The target was Methyltransferase like 23.

Target sequence: MYVWPCAVVLAQYLWFHRRCLPGKAILEIGAGVSLPGIVAAKCGAEVILSDSSELPHCLEICRKSCQMNDLPQVRVVGLTWGHVSQDLLALPSQDIILASDVFFEPEDFEDILTTVYFLMQKNPKAQLWSTYQVRRLTLCL

Starting nanobody, numbered sequentially along the chain: QVQLQESGGGLVQAGGSLRLSCAASGSSVSRAPMGWYRQAPGKQREFVAISTRKSSGAAGSVKGRFTISRDNAKNTVYLQMNSLEPEDTAVYYCNVLTLLGNYWGQGTQVTVSA

Structure prediction before any mutation:
């Protein structure tokens, strides 16, 4: 099982801000190994983990990560970006959306933002906490 | 800028039907997610239906009665509202989600009488 650096950075940021997390409703999108969401749950947040419903391996990684960290109560939900599913429509309001390294392929950006914006319509105060890894060096002159 | 124009609202008796339309114009509206929300007097605005690039969906309270559809060539979204009930009375707002922002129409009144 492999943890990406963006997940570590976001987890450290959650830990630094841990005093504001108890009782917050938090959804992690594109969770993978789910380190940020697991840290948030350990800090007292009400966490839902999600990854593509078309990638059962990724969803299983999320479930195993929860089991290994003694968090059997954390829900794991299949949410495909840009897809309006019954599971998406049924989600409760979220205070924070976690997105570790999901802005990877430009063709996904519209779908990710569609899903994020839909979720944020349910709660005007919702925040997106995101990290981004540069996979190519892009120099601005 | 993005401009949204809703039409098709009005007064209808319970059990009746209406079709709302919303035309989007401006930059970045091509294939952008578009949807409908509604707000009854004294209540918070609530989700009704959305059409995205990949799919569509409707709130559970209107599922089976309301159908969203889209004409991408015209950047227009439609809400077919069947079996209308008095609790469907509200101002219906069109919404478009673009990379530059979240835009709303002025709203169209739907009134369902008993």
């Amino acid at each position: 099982m492999y943890v990406w650096p963006c997940a570590v950075v976001l987890a450290q940021y959650l830990w630094f801000h841990r005093r504001c997390l108890p009782g917050k409703a938090i959804l992690e999108i594109g969770a993978g190994v789910s380190l940020p969401g697991i840290v948030a749950a350990k800090c007292g947040a009400e966490v839902i983990l999600s990854d593509s419903s078309e990638l059962p391996h990724c969803l299983e990684i999320c479930r195993k990560s929860c089991q290994m960290n003694d968090l059997p109560q954390v829900r794991v939900v299949g949410l495909t970006w840009g897809h309006v599913s019954q599971d998406l429509l049924a989600l409760p309001s979220q205070d924070i959306i976690l997105a570790s390294d999901v802005f990877f392929e430009p063709e996904d950006f519209e779908d990710i933002l569609t899903t994020v914006y839909f979720l944020m319509q349910k709660n005007p105060k919702a925040q997106l906490w995101s990290t981004y890894q540069v996979r190519r060096l892009t120099l601005c002159l | 800028q993005v401009q949204l124009q809703e039409s098709g609202g009005g007064l209808v008796q319970a059990g009746g039907s209406l079709r709302l339309s919303c035309a989007a114009s401006g930059s970045s509206v091509s294939r952008a997610p578009m949807g409908w929300y509604r707000q009854a007097p004294g209540k918070q605005r609530e989700f009704v239906a959305i059409s995205t690039r990949k799919s569509s969906g409707a709130a559970g309270s209107v599922k089976g009665r309301f159908t969203i559809s889209r004409d991408n060539a015209k950047n227009t979204v439609y809400l077919q509202m069947n079996s209308l009930e008095p609790e469907d009375t509200a101002v219906y707002y069109c919404n478009v989600l673009t990379l530059l922002g979240n835009y709303w129409g002025q709203g169209t009144q739907v009134t369902v009488s008993a």

All structures and binding outcomes here were predicted from models of the interface, not measured.

## Design 1: L97V

The change L97V, in the binder's CDR3, left the modelled interaction about level with the start. Leucine had rested against target Y117, and the shorter valine did the same, so either aliphatic side chain seemed able to reach that ring. The starting nanobody remained the running best.

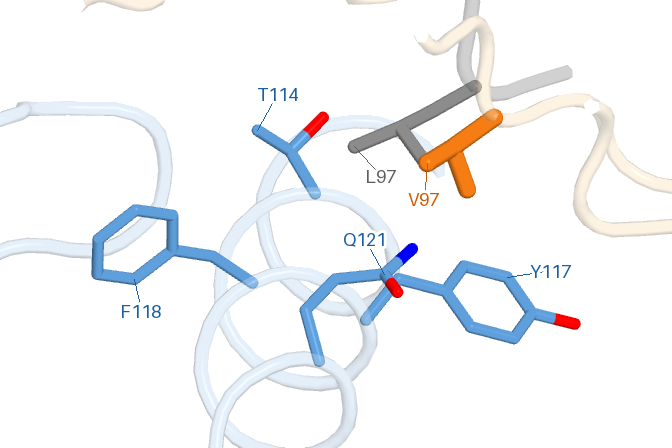
L97V near target Y117 and F118, with the old side chain gray, the new one orange and target residues blue. The close-ups each come from a single predicted structure, whose polar contacts are dashed; the description keeps to bonds found in a majority of the models.

## Design 2: K54R

With K54R in CDR2, the modelled interaction got stronger, and this became the running best. Lysine had lain against target D111 and formed a salt bridge with it. Arginine kept both interactions and also reached target G82 and H83, perhaps because its broad, flat guanidinium group could cover that loop while still pairing with the acid. Elsewhere, binder R53 settled against target E110, while binder L99 eased away from target L113.

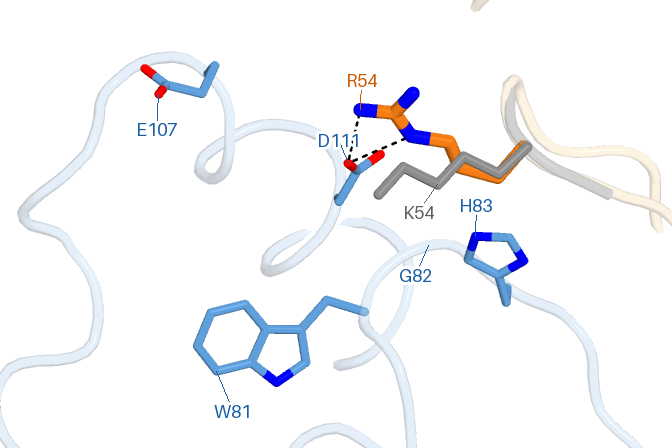
K54R beside target G82, H83 and D111.

## Design 3: R53E + R54L + S56D + L99A

Combining R53E + R54L + S56D in CDR2 with L99A in CDR3 brought a large predicted loss. The binder could no longer be placed reliably. In the running best, binder R53 had formed salt bridges with target E110 and D111, and binder R54 with D111. Removing those positive charges and adding acids near an acidic patch was a likely cause, though no single change could be blamed.

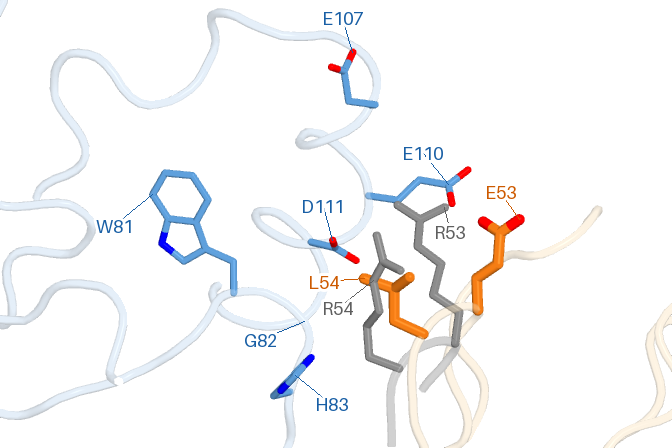
R54L and R53E with target H83, E107, E110 and D111.

## Design 4: R54S

R54S alone made the modelled interaction much weaker. Serine only grazed target G82, H83 and D111, where arginine had fitted closely, and the salt bridge was gone. A new contact between binder S55 and target H83 did not compensate. This CDR2 position appeared to need length, positive charge or both.

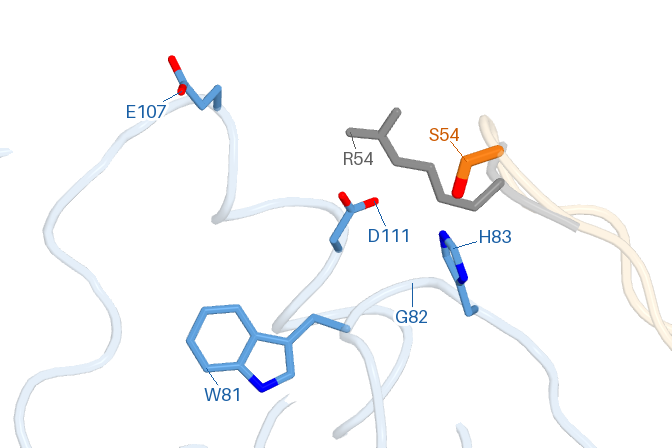
R54S near target G82, H83 and D111.

## Design 5: T52E + R54K + S55M + T98W

A large predicted loss followed T52E + R54K + S55M in CDR2 together with T98W in CDR3, and the model gave no trustworthy arrangement of the complex. Previously, binder T52 and S55 had hydrogen-bonded to the backbone of target G82 and V84, respectively, while binder T98 had only brushed target Y117. Longer side chains may have crowded the target loop, but their effect could not be separated from the return to lysine or the bulky tryptophan.

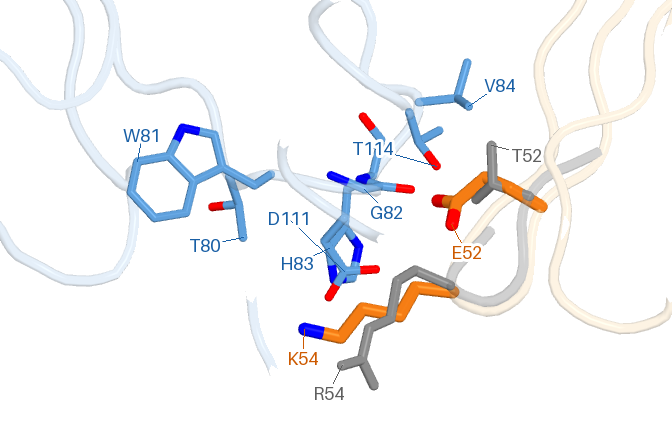
R54K and T52E laid onto the earlier pose, near target G82, H83, D111 and T114.

## Design 6: T98A

The CDR3 change T98A made little predicted difference and was not kept. Threonine's faint contact with target Y117 disappeared, and alanine found no lasting partner, although binder N95 gained a hydrogen bond to target Q121. The threonine probably contributed little to the interface.

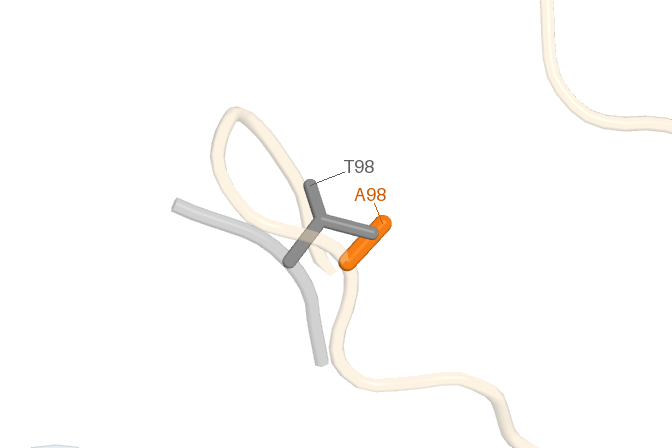
T98A, with no target residue close enough to be drawn.

## Design 7: R31K + R53Q + G57S + L99K

The modelled interaction became much weaker with R31K + R53Q + G57S + L99K, which spanned all three CDRs. Binder R53 had made salt bridges to target E110 and D111 and a hydrogen bond to the backbone of E107; neutral glutamine offered only a hydrogen bond to E110. Binder K31 skimmed target E110 as arginine had, and K99 lost leucine's light contact with target L113. Binder S57 gained contact with target V84, including a hydrogen bond to its backbone. The lost charge pairing at position 53 was a plausible explanation, but it was not tested alone.

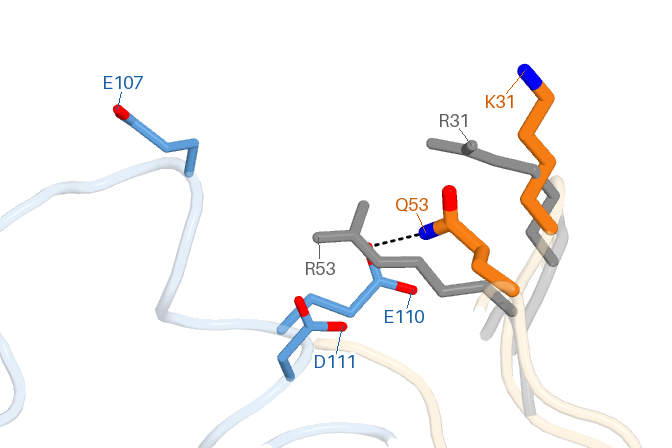
R53Q and R31K with target E107, E110 and D111.

## Design 8: L97F

L97F in CDR3 produced a predicted gain and joined K54R in the running best. Phenylalanine kept leucine's contact with target Y117 and extended to L113, one helical turn away, although binder N102 lost its hydrogen bond to target Q121. Since leucine and valine had performed alike, the benefit probably came from a ring large enough to span more of this hydrophobic helix face.

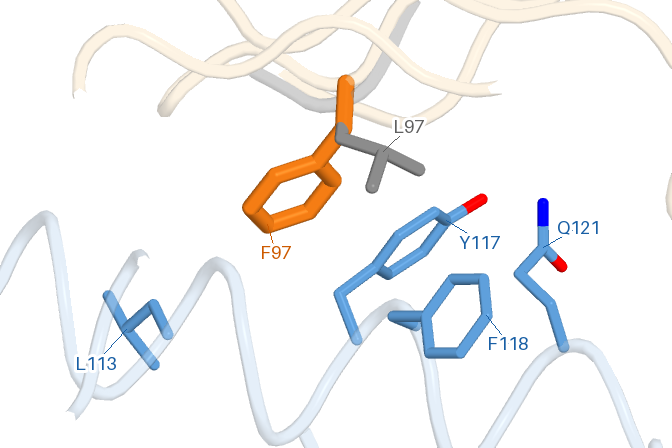
L97F beside target L113 and Y117.

## Design 9: S55F

S55F in CDR2 led to a large predicted loss, with no dependable placement of the binder. Serine had hydrogen-bonded to the backbone of target V84. Phenylalanine has no hydroxyl and needs far more room, which the binder, as it then sat against the target loop, may not have offered.

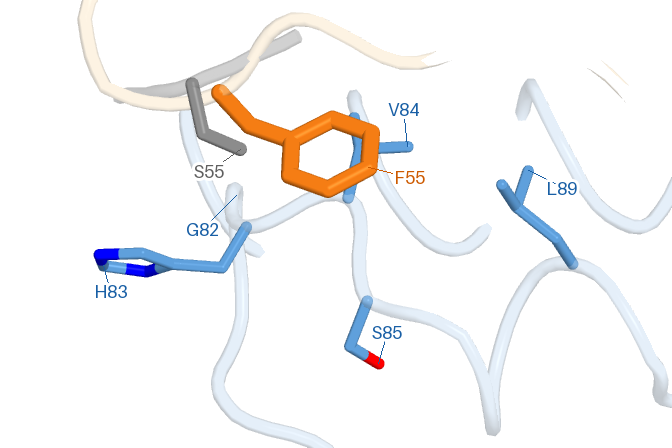
S55F laid onto the earlier pose, near target G82, H83 and V84.

## Design 10: R54K

Under the reversion R54K, the modelled interaction got weaker, so arginine stayed. Lysine preserved the salt bridge to target D111 and contact with H83, but no longer reached G82, and binder R53 lost its close fit against target E110. This mirrored Design 2 and suggested that arginine's shape mattered in addition to its charge.

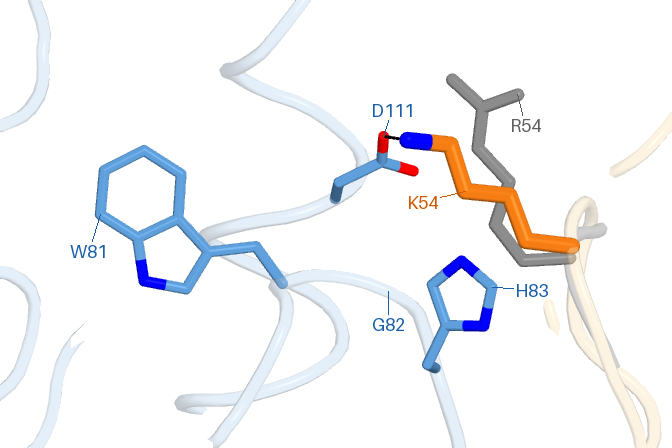
R54K near target G82, H83 and D111.

## Design 11: S56E

The modelled interaction was essentially unchanged by S56E in CDR2, and the running best stood. Both serine and glutamate made only glancing contact with target V84, while binder N102 lost a hydrogen bond to target Y117. An acid was apparently tolerable at this peripheral position.

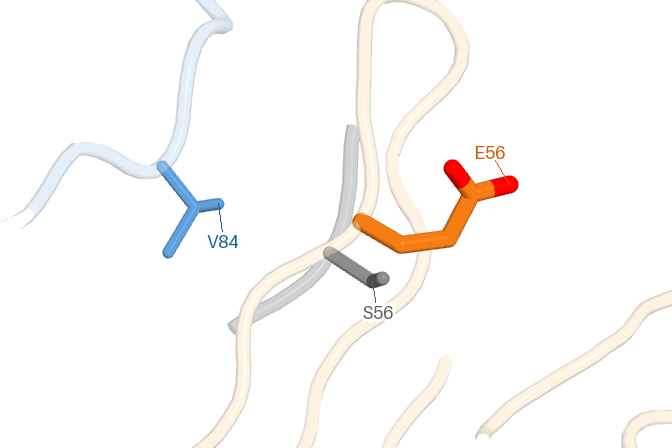
S56E beside target V84.

## Design 12: R53N + G57M + F97G + N102L

Together, R53N + G57M in CDR2 and F97G + N102L in CDR3 caused a large predicted loss. No reliable complex emerged, so only the old contacts offered clues. The changes removed the arginine that paired with target E110 and D111, the ring that covered target L113 and Y117, and the asparagine that hydrogen-bonded to Y117. They also added bulk near target V84. Any of these could have contributed.

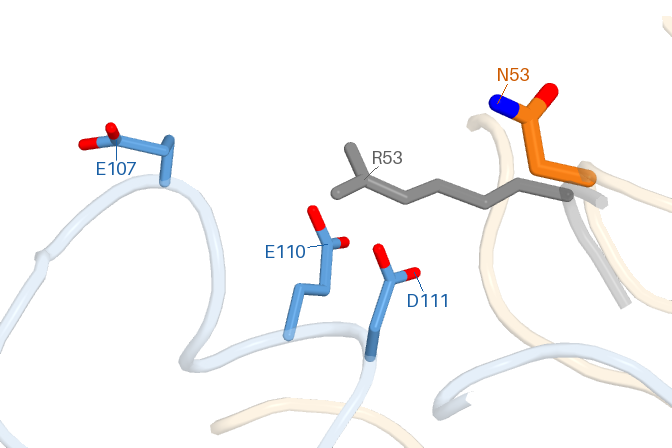
R53N laid onto the earlier pose, near target E107, E110 and D111.

## Design 13: P33G + S55F + A58Y + L99V

With P33G + S55F + A58Y + L99V, spread over all three CDRs, the modelled interaction got stronger, and all four changes entered the running best. The binder shifted on the target. Its G33 gave up proline's contact with target T114, and F55 traded serine's hydrogen bond for a seat against target T80, G82 and H83. Binder Y58 made a backbone hydrogen bond with target Q86, where alanine had merely brushed L89. Binder V99 nestled among target F109, E110 and L113, whereas leucine had only grazed L113.

Unchanged residues found new partners too. Binder R31 reached target E107, framework F47 met target V84, and binder T52 leaned on target G82 instead of T114. Binder R53 left target E110 and now paired with D108 and D111, while binder R54 paired with the target's E54.

S55F had thus given a large predicted loss alone, yet belonged to a predicted gain here. Perhaps replacing the rigid proline allowed a shift that made room for the ring, but no design isolated that effect.

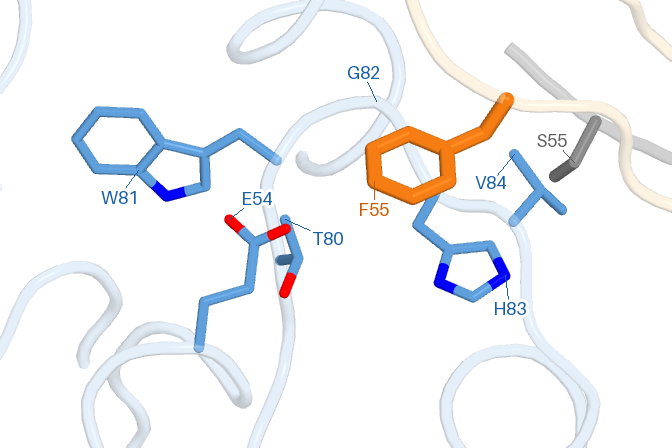
S55F with target T80, G82 and H83.

## Design 14: R31F

R31F in CDR1 resulted in a predicted loss. Arginine had lain along target E107 and E110, whereas phenylalanine made no steady contact, consistent with an acidic surface suiting a cation better than a nonpolar ring. Binder R53 also lost its salt bridge to target D108, and binder T52 and V99 loosened from target G82 and F109. New contacts from binder A32 to target E110 and binder Y37 to target Q121 did not make up the difference.

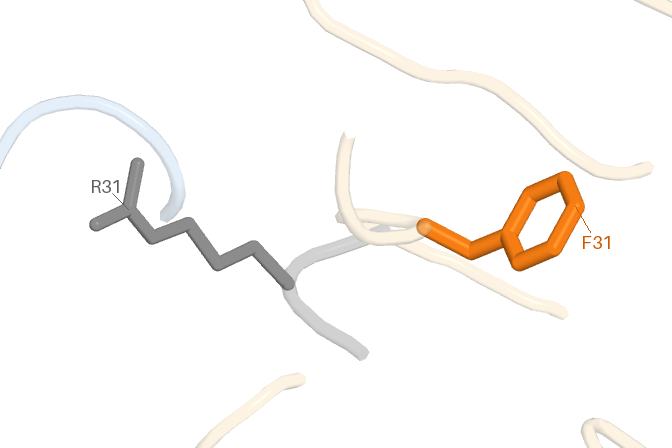
R31F, with the old binder laid onto the new pose and no target residue close enough to be drawn.

## Design 15: R31Y + A32K + F55M + G57L

The combination of R31Y + A32K in CDR1 and F55M + G57L in CDR2 weakened the modelled interaction greatly and left the binder's position uncertain. It removed the arginine beside target E107 and E110 and the ring against target T80, G82 and H83. It also enlarged small residues lying near target E110 and V84. Lost contacts and crowding were both possible causes.

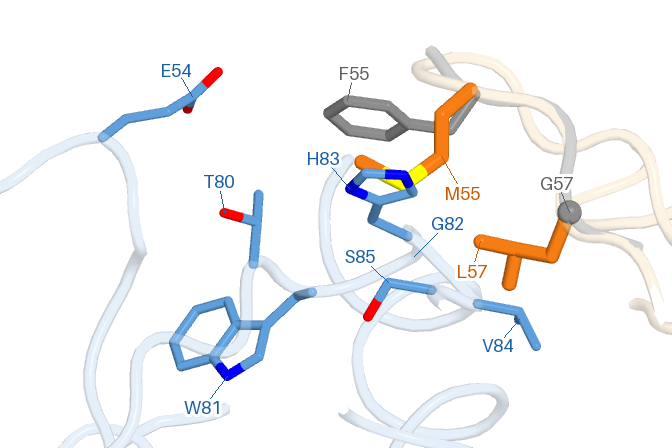
F55M and G57L laid onto the earlier pose, near target T80, G82, H83 and V84.

## Design 16: G57K

For G57K in CDR2, the predicted loss was large, and no credible placement was found. Glycine had made only slight contact with target V84, so its contacts did not explain the result. Tight space or a backbone shape peculiar to glycine might have. Serine, methionine and leucine here had also accompanied large predicted losses, though always alongside other changes.

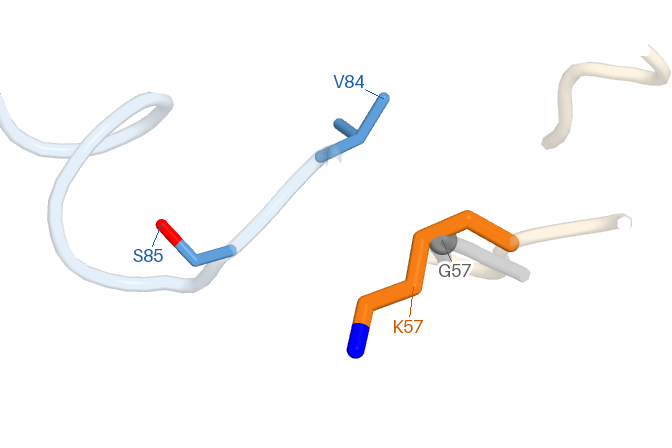
G57K near target V84 and S85.

## The resulting nanobody

Design 13 was the overall best, carrying P33G + K54R + S55F + A58Y + L97F + L99V. Its interface was confidently predicted, and its modelled interaction was much stronger than that of the start.

Final sequence: QVQLQESGGGLVQAGGSLRLSCAASGSSVSRAGMGWYRQAPGKQREFVAISTRRFSGYAGSVKGRFTISRDNAKNTVYLQMNSLEPEDTAVYYCNVFTVLGNYWGQGTQVTVSA

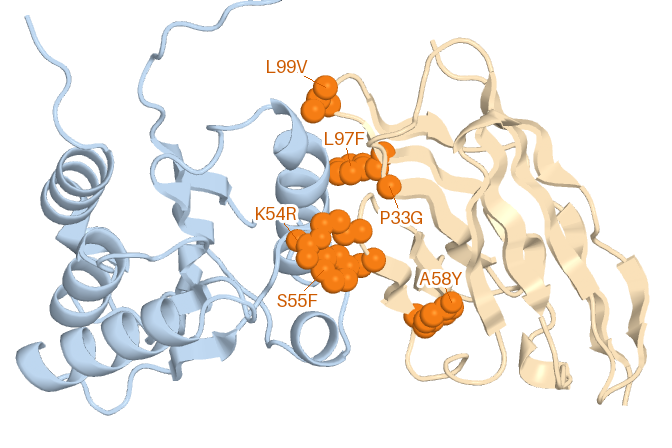
The whole final complex, with the target pale blue, the binder pale orange and side chains that differ from the start as orange spheres.

## What the predictions favored

The predictions favored arginine at binder positions 31, 53 and 54, facing the target's acidic E107, D108, E110, D111 and E54. Along the target helix from F109 to Y117, they favored an aromatic ring at binder position 97, accompanied in the best design by a compact hydrophobic valine at 99. Binder F47 and I50 covered target V84, with F47 also reaching L89 and F118, though neither was varied.

At the target loop around G82, the best design kept a small hydrogen-bonding threonine at binder position 52. Phenylalanine at 55 was favored only in company with binder G33, Y58 and V99, while positions 56 and 98 tolerated the single changes tried. The predictions argued against replacing the interface arginines, even with lysine at 54, against adding the ring at 55 alone, and against giving binder G57 a long side chain.